# Editing a nanobody against Imm1

The target is the immunity protein Imm1 from Actinopolyspora, or possibly one domain of it: MTTIDTATVLTVMFDQHRGSQYAYTPEETATLLDRVVTESTEGNRTTLVTVWDRPARSHHDEGEPQYPPAYLRVAVDPDTGWGAMTWIGTAEVLDTFNPHAPEDAPELVFACDGPDLLPASASLPQTDVRRALTEYTHTGTRPTTVQWQQGYLAL

The starting binder is a nanobody: DVQLVESGGGLVQPGGSLRLSCAASGFTFSNYLMGWFRQAPGKEREFIGGINWGGGNTYYAVSVKGRFTISRDNSKNTLYLQMNSLRPEDTAVYYCAATNMVIFSFEAFYPYWGQGTLVTVSS

Predicted complex (target, then binder):
């Protein structure tokens, strides 16, 4: 008899006004993560990413809403190869921290309209963002392959 | 069982002021982040601003910062939006929303919404 451990589900919201997208298999997960890292965030949208033991559902999804205890906000600029993330957990909001951020590192945009930019010190090379997201899909916990600082969006 | 009810909308001239209220019931109001959103005709709903549990931190969209003020009175289970220096582009249905998640501006993560109140700004 083969017993398969409960798999985690990757939930991604590319647009806060649209329903979620889900990945259940390793192949689906790799494809969906690639989209998270390579697709431009336009306007005031923030990509939300969560790994949970079930699909996360917002009021835009079918069924009763089910909100995860933690998730990542992901901002990427594929034209420059920079990204940044915010970890939103039960009692903490943390932005990524790049201790080696060059002077020209960008202040990436949140979907919070204009001046609510991530600090330049939060910006990481896209390869570091992809590595952290890949870790997250395996662990379901805050990535350890990047450093973190107190988030700019206070609770 | 959860209810949010907006009031105070109406017709106002450019440059005028309105104060919206949102009466909450069916949940422990002081445990929730509160947000104001609006939806203009033909547009998607947009975040206007939010306020934390105790009222000590507020956040505003760029389009309203300096003109709108959010406050809450936890003893009355009521959220407020003071709108000053109104412009025709502020014409919209205004919604209050509540969440127990730690994010202000992502409307998809607000499980509870009011029915909306119409604000019309016209000369």
């Amino acid at each position: 008899m083969t017993t398969i451990d409960t798999a985690t589900v990757l939930t991604v919201m590319f647009d806060q006004h649209r329903g979620s997208q889900y990945a259940y298999t390793p192949e689906e997960t790799a494809t969906l993560l690639d989209r998270v890292v390579t697709e431009s965030t336009e306007g005031n949208r923030t990509t939300l990413v969560t790994v949970w033991d079930r699909p996360a559902r917002s009021h835009h999804d079918e069924g009763e809403p089910q909100y995860p205890p933690a998730y990542l906000r992901v901002a990427v600029d594929p034209d420059t190869g920079w990204g940044a993330m915010t970890w939103i957990g039960t009692a903490e909001v943390l932005d990524t921290f790049n201790p080696h951020a060059p002077e020209d590192a960008p202040e990436l945009v949140f979907a919070c309209d204009g001046p609510d930019l991530l600090p330049a010190s939060a910006s990481l090379p896209q390869t570091d963002v992809r590595r952290a997201l890949t870790e997250y899909t395996h662990t379901g916990t805050r990535p350890t392959t990047v450093q973190w600082q107190q988030g700019y969006l206070a609770l | 069982d959860v209810q949010l009810v907006e009031s105070g909308g109406g017709l106002v001239q450019p440059g005028g002021s309105l104060r919206l209220s949102c009466a909450a019931s069916g949940f422990t109001f002081s445990n929730y982040l509160m947000g104001w959103f609006r939806q203009a005709p033909g547009k998607e709903r947009e975040f206007i601003g939010g306020i934390n549990w105790g009222g000590g931190n507020t956040y505003y969209a760029v389009s309203v910062k300096g003109r709108f003020t959010i406050s809450r009175d936890n003893s009355k289970n009521t959220l407020y939006l003071q709108m000053n220096s109104l412009r025709p582009e502020d014409t919209a249905v205004y919604y209050c929303a509540a969440t127990n998640m730690v994010i202000f501006s992502f409307e998809a993560f607000y499980p509870y919404w009011g029915q909306g109140t119409l604000v019309t700004v016209s000369s």

Residues are numbered sequentially along each chain, not by an antibody scheme. All structures and binding effects here are computed, not measured.

The site on Imm1 centres on hydrophobic strand residues, including Met13, Leu48, Tyr71 and Ile88. Nearby loops present polar Gln16, His17, His59 and His60, and the chain ends at Leu155. The binder's CDR3 covers the centre, its CDR2 meets the target's tail, and its framework touches the rim.

## Trial 1: V102L

The binder's Val102, in CDR3, rests against the target's Ile88 and Leu155. How does V102L rate as a change to binding?

Beneficial, the prediction says, and the edit is kept. Leu102 touches target residues Thr90 through Val93 and forms a backbone hydrogen bond with Gly89. The longer side chain probably seats the loop better, outweighing contacts lost elsewhere.

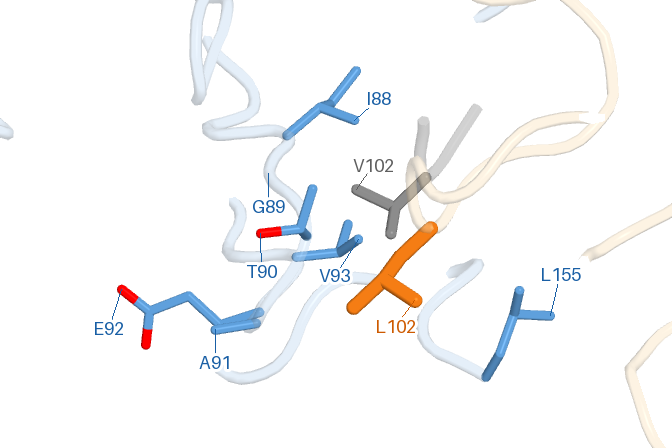
V102L, with the old side chain gray, the new one orange, and target residues Ile88 through Val93 and Leu155 blue. Dashes in these pictures mark polar contacts in a single prediction; only those that persist from model to model count as bonds in the text.

## Trial 2: Y59F, S105G and Y110S

In CDR2, Tyr59 hydrogen-bonds to the target's Asp116. In CDR3, Ser105 grazes the target and Tyr110 makes a backbone hydrogen bond to its Tyr67. Which way, if any, do Y59F, S105G and Y110S move binding?

Downward in the prediction, so they are dropped. No reliable pose emerges. Losing the Tyr59 hydroxyl may matter, but the edits cannot be separated.

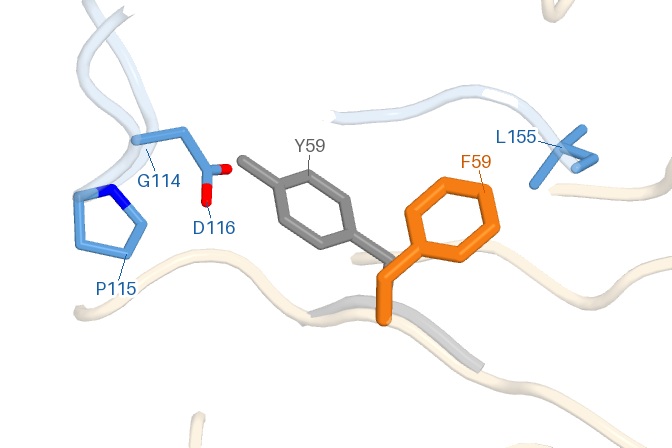
Y59F overlaid on the earlier pose, near target Pro115, Asp116 and Leu155.

## Trial 3: A108P

Ala108 in CDR3 touches the target's Met13. How does A108P affect the thermodynamic favourability of binding?

It is predicted to fall, and alanine stays. Proline meets the target's Gln16, His60 and Tyr67, but the binder's Glu107 loses its backbone bond to Gln16. The rigid ring may shift this stretch of the loop.

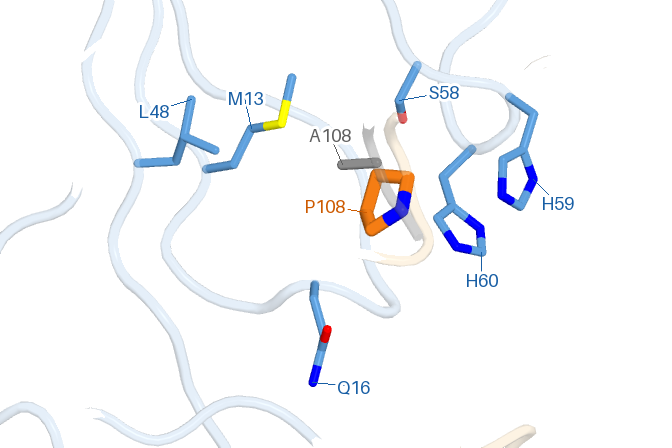
A108P among target Met13, Gln16, His59 and His60.

## Trial 4: Y59K, F106Q and Y110S

Phe106 in CDR3 nestles among target residues including Leu48, Ile88 and Phe110, while the binder's Tyr59 and Tyr110 bond to Asp116 and Tyr67. How do Y59K, F106Q and Y110S rate?

Very harmful, by prediction, and all are discarded. The variant cannot be placed with confidence. Polar glutamine plausibly suits the greasy pocket poorly, though the other edits may share the blame.

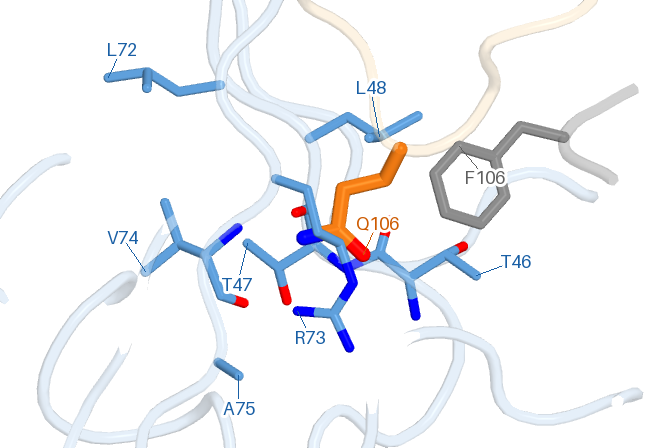
F106Q overlaid on the earlier pose, near target Thr46, Leu48 and Arg73.

## Trial 5: M101V, F104Q and Y110M

In CDR3, Met101 lies against the target's Tyr71, Ile88 and Gly89, Phe104 touches its Leu155, and Tyr110 bonds to its Tyr67. Where do M101V, F104Q and Y110M send binding?

Sharply downward, as modelled, so none is kept. There is no dependable pose to inspect, but shortening one hydrophobic side chain and making another polar may cost packing.

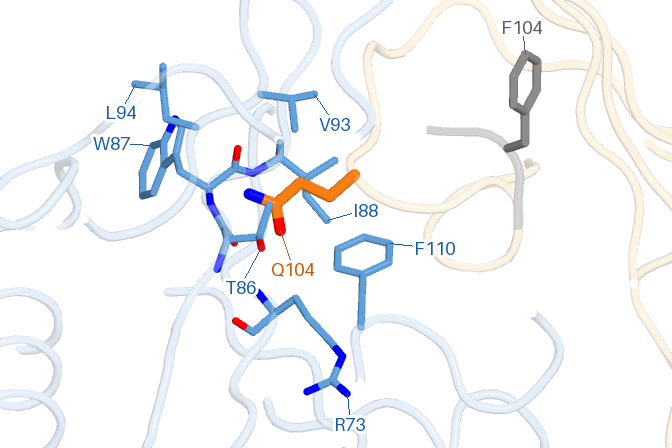
F104Q overlaid on the earlier pose, near target Ile88, Val93 and Phe110.

## Trial 6: E107G

Glu107 in CDR3 hydrogen-bonds to the target's His60 and makes backbone bonds to Gln16 and His59. What does E107G do to the favourability of binding?

It drops steeply in the prediction, and glutamate stays. Although the pose is uncertain, this single edit isolates the position. Glycine removes a partner for the histidines and probably loosens the backbone.

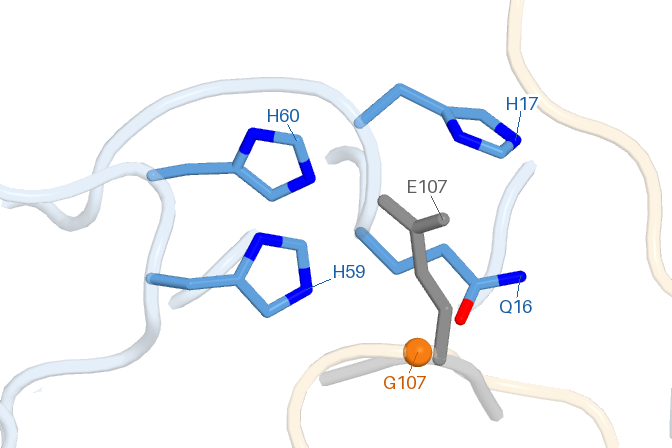
E107G overlaid on the earlier pose, near target Gln16, His17, His59 and His60.

## Trial 7: L33V, W53R and Y110I

Leu33 in CDR1 leans on the target's Leu155, which Trp53 in CDR2 only brushes. The binder's Tyr110 has its backbone bond to Tyr67. How do L33V, W53R and Y110I rate?

Strongly beneficial, by prediction, and all three carry forward. Arg53 hydrogen-bonds to the backbone of the target's Thr90, while Val33 and Ile110 make little contact. The binder's Glu107 also gains a bond to His59. Trading an underused tryptophan for a hydrogen-bond donor may help, but no edit can be credited alone.

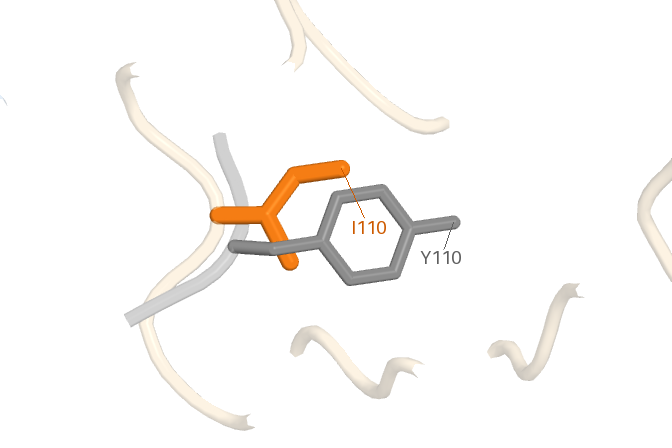
Y110I, with no target residue close enough to draw.

## Trial 8: F109L

Phe109 in CDR3 spreads over a broad target patch including Met13, Leu48, Tyr67 and Tyr71. In what direction, if any, does F109L move binding?

Upward, as computed, giving the best design so far. Leu109 touches just the target's Leu48, Tyr71 and Ile88, while the binder's Leu102 gains a backbone bond to Leu155. A smaller hydrophobic residue may let the whole loop settle.

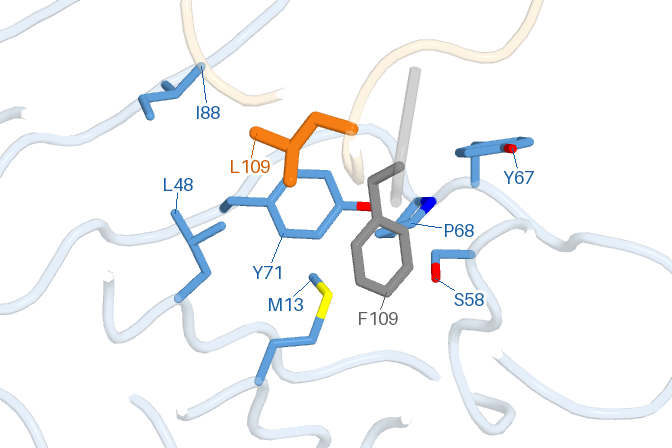
F109L among target Met13, Leu48, Tyr71 and Ile88.

## Trial 9: N57R

Asn57 in CDR2 skims the target's Ala154 and Leu155. How does the favourability of binding respond to N57R?

It is predicted to be about the same, so asparagine remains. Arginine bonds to the backbone of the target's Tyr152 and Ala154 and rests on Leu155. The cost of immobilising and desolvating it may cancel those gains.

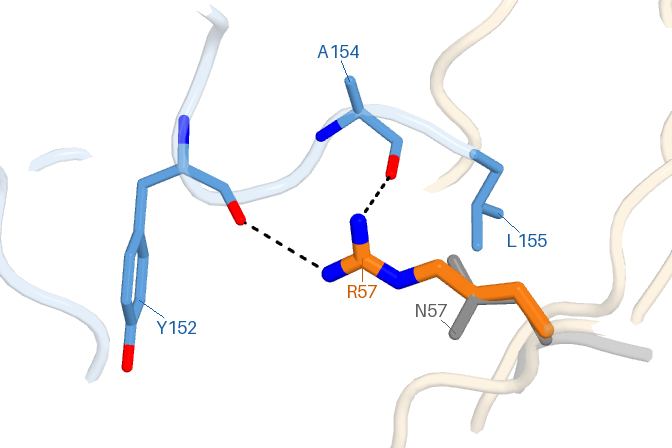
N57R beside target Tyr152, Ala154 and Leu155.

## Trial 10: G50A, N52L and Y59L

In CDR2, Asn52 touches the target's Leu155, Gly50 grazes it, and Tyr59 engages the target's Asp116 and Leu153. How do G50A, N52L and Y59L rate?

Very harmful, the prediction says, and they are dropped. Both leucines contact Leu155 and Ala50 hardly does. The Asp116 hydrogen bond disappears, as does the backbone bond from the binder's Leu102 to Leu155. Hydrophobic contact with the tail seems a poor substitute.

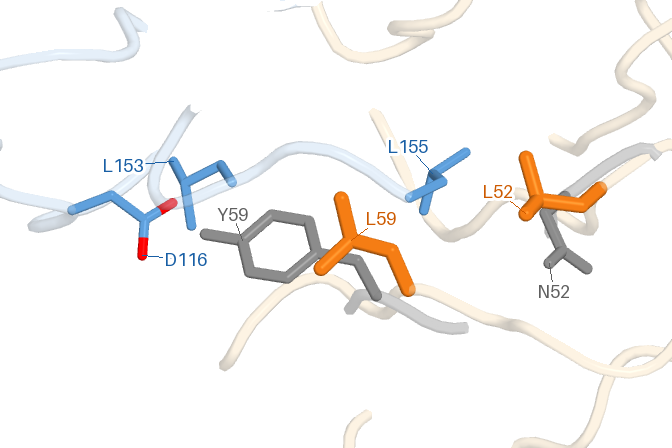
Y59L and N52L near target Asp116, Leu153 and Leu155.

## Trial 11: I103L

Ile103 in CDR3 sits among the target's Ile88, Val93, Phe110 and Leu153. Which way, if any, does I103L move binding?

Predicted binding stays roughly put, and isoleucine is retained. Leucine touches the same residues, suggesting that this hydrophobic patch accepts either shape.

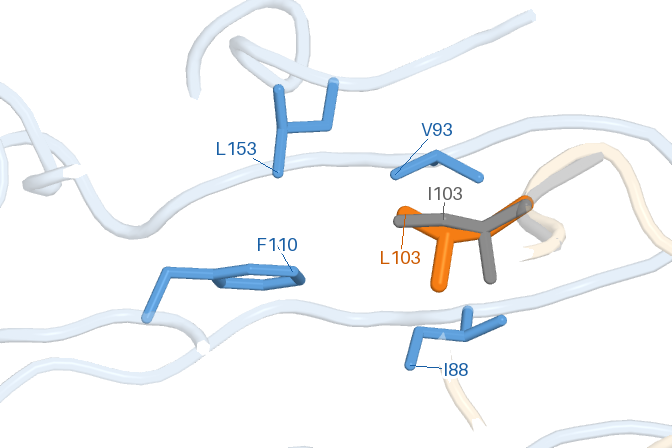
I103L among target Ile88, Val93, Phe110 and Leu153.

## Trial 12: F106I and A108P

The binder's Phe106 fills the pocket around the target's Leu48, Ile88 and Phe110, and its Ala108 makes a backbone bond to Gln16. How do F106I and A108P affect the favourability of binding?

Hardly at all, as modelled, and neither is kept. Ile106 retains only the Leu48 contact, while Pro108 touches the target's Met13 and Gln16. Proline alone is unfavourable in trial 3, so its effect may depend on its neighbours. The contacts do not explain why this pair breaks even.

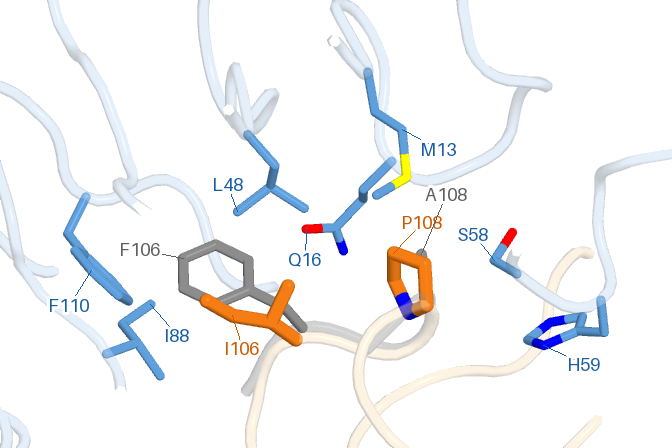
F106I and A108P near target Met13, Gln16, Leu48 and Phe110.

## Trial 13: M101Y and P111Q

In CDR3, Met101 lies along the target's Pro69 through Tyr71, Ile88 and Gly89, and Pro111 touches its Tyr67. How do M101Y and P111Q rate?

Beneficial, by prediction, and both join the best design so far. Tyr101 spans the target's Tyr67, Tyr71 and Ile88 through Thr90 and hydrogen-bonds to the Pro68 backbone. Gln111 keeps the Tyr67 contact. A ring with a polar tip plausibly suits this aromatic edge, though either edit could contribute.

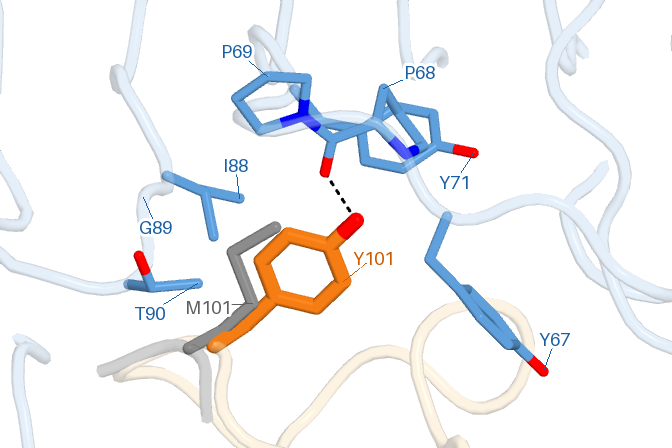
M101Y beside target Tyr67, Pro68, Tyr71 and Ile88.

## Trial 14: L102Y, E107L and L109I

In CDR3, Leu102 has backbone bonds to the target's Gly89 and Leu155, Glu107 engages its Gln16 and histidines, and Leu109 touches its Leu48, Tyr71 and Ile88. Where do L102Y, E107L and L109I take binding?

Far downward in the prediction, so all are rejected. Tyr102 loses both backbone bonds, Leu107 only brushes the polar cluster, and Ile109 contacts just the target's Tyr67 and Tyr71. Losing glutamate probably contributes, as trial 6 suggests.

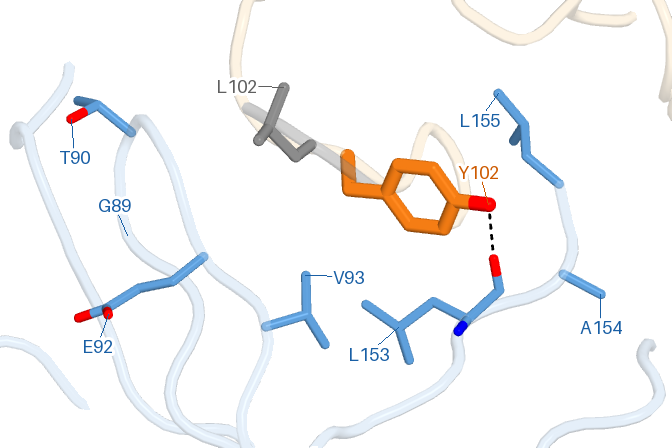
L102Y near target Gly89, Thr90, Val93 and Leu155.

## Trial 15: N100R

Asn100 in CDR3 scarcely reaches the target's Gly89 and Thr90. What happens to the favourability of binding with N100R?

It is predicted to be essentially unaffected, and asparagine stays. Arginine makes the same glancing contact, so its extra length and charge apparently find no partner.

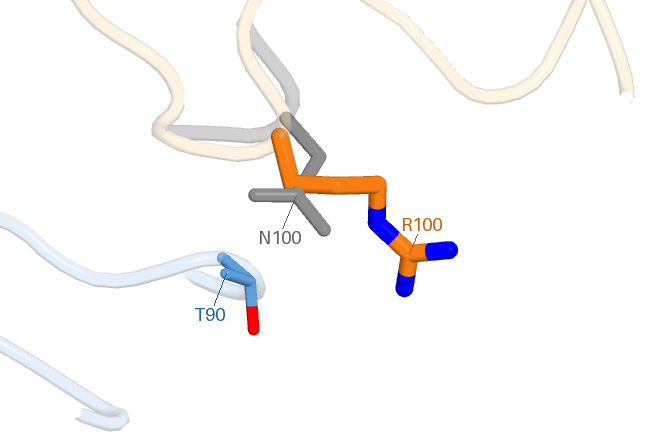
N100R near target Thr90.

## The final design

The overall best design comes from trial 13 and carries L33V, W53R, M101Y, V102L, F109L, Y110I and P111Q. It is predicted to bind far better than the start, with a confidently modelled interface.

Its sequence is: DVQLVESGGGLVQPGGSLRLSCAASGFTFSNYVMGWFRQAPGKEREFIGGINRGGGNTYYAVSVKGRFTISRDNSKNTLYLQMNSLRPEDTAVYYCAATNYLIFSFEALIQYWGQGTLVTVSS

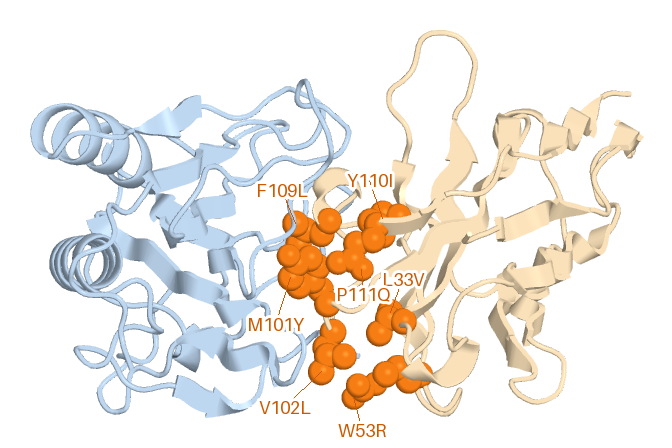
The final complex, with the target pale blue, the binder pale orange, and side chains that differ from the start as orange spheres.

## What Imm1 wants from a binder

The predictions favour a CDR3 that lays hydrophobic side chains across the target's Leu48, Tyr71, Ile88 and Val93. Leucine at binder positions 102 and 109 has the clearest support, each from a single edit. Position 103 accepts isoleucine or leucine, and 106 appears best kept hydrophobic. The binder's Tyr101 and Arg53 add hydrogen bonds to the target's backbone, though each is favoured only as part of a group.

Around that core, the predictions favour keeping the binder's Glu107 against the target's histidines and, less certainly, its Tyr59 against Asp116. They argue against stripping away these polar partners or disturbing the backbone bonds of the binder's Leu102. Proline at binder position 108 is at best tolerated, and arginine at 57 or 100 brings no predicted gain.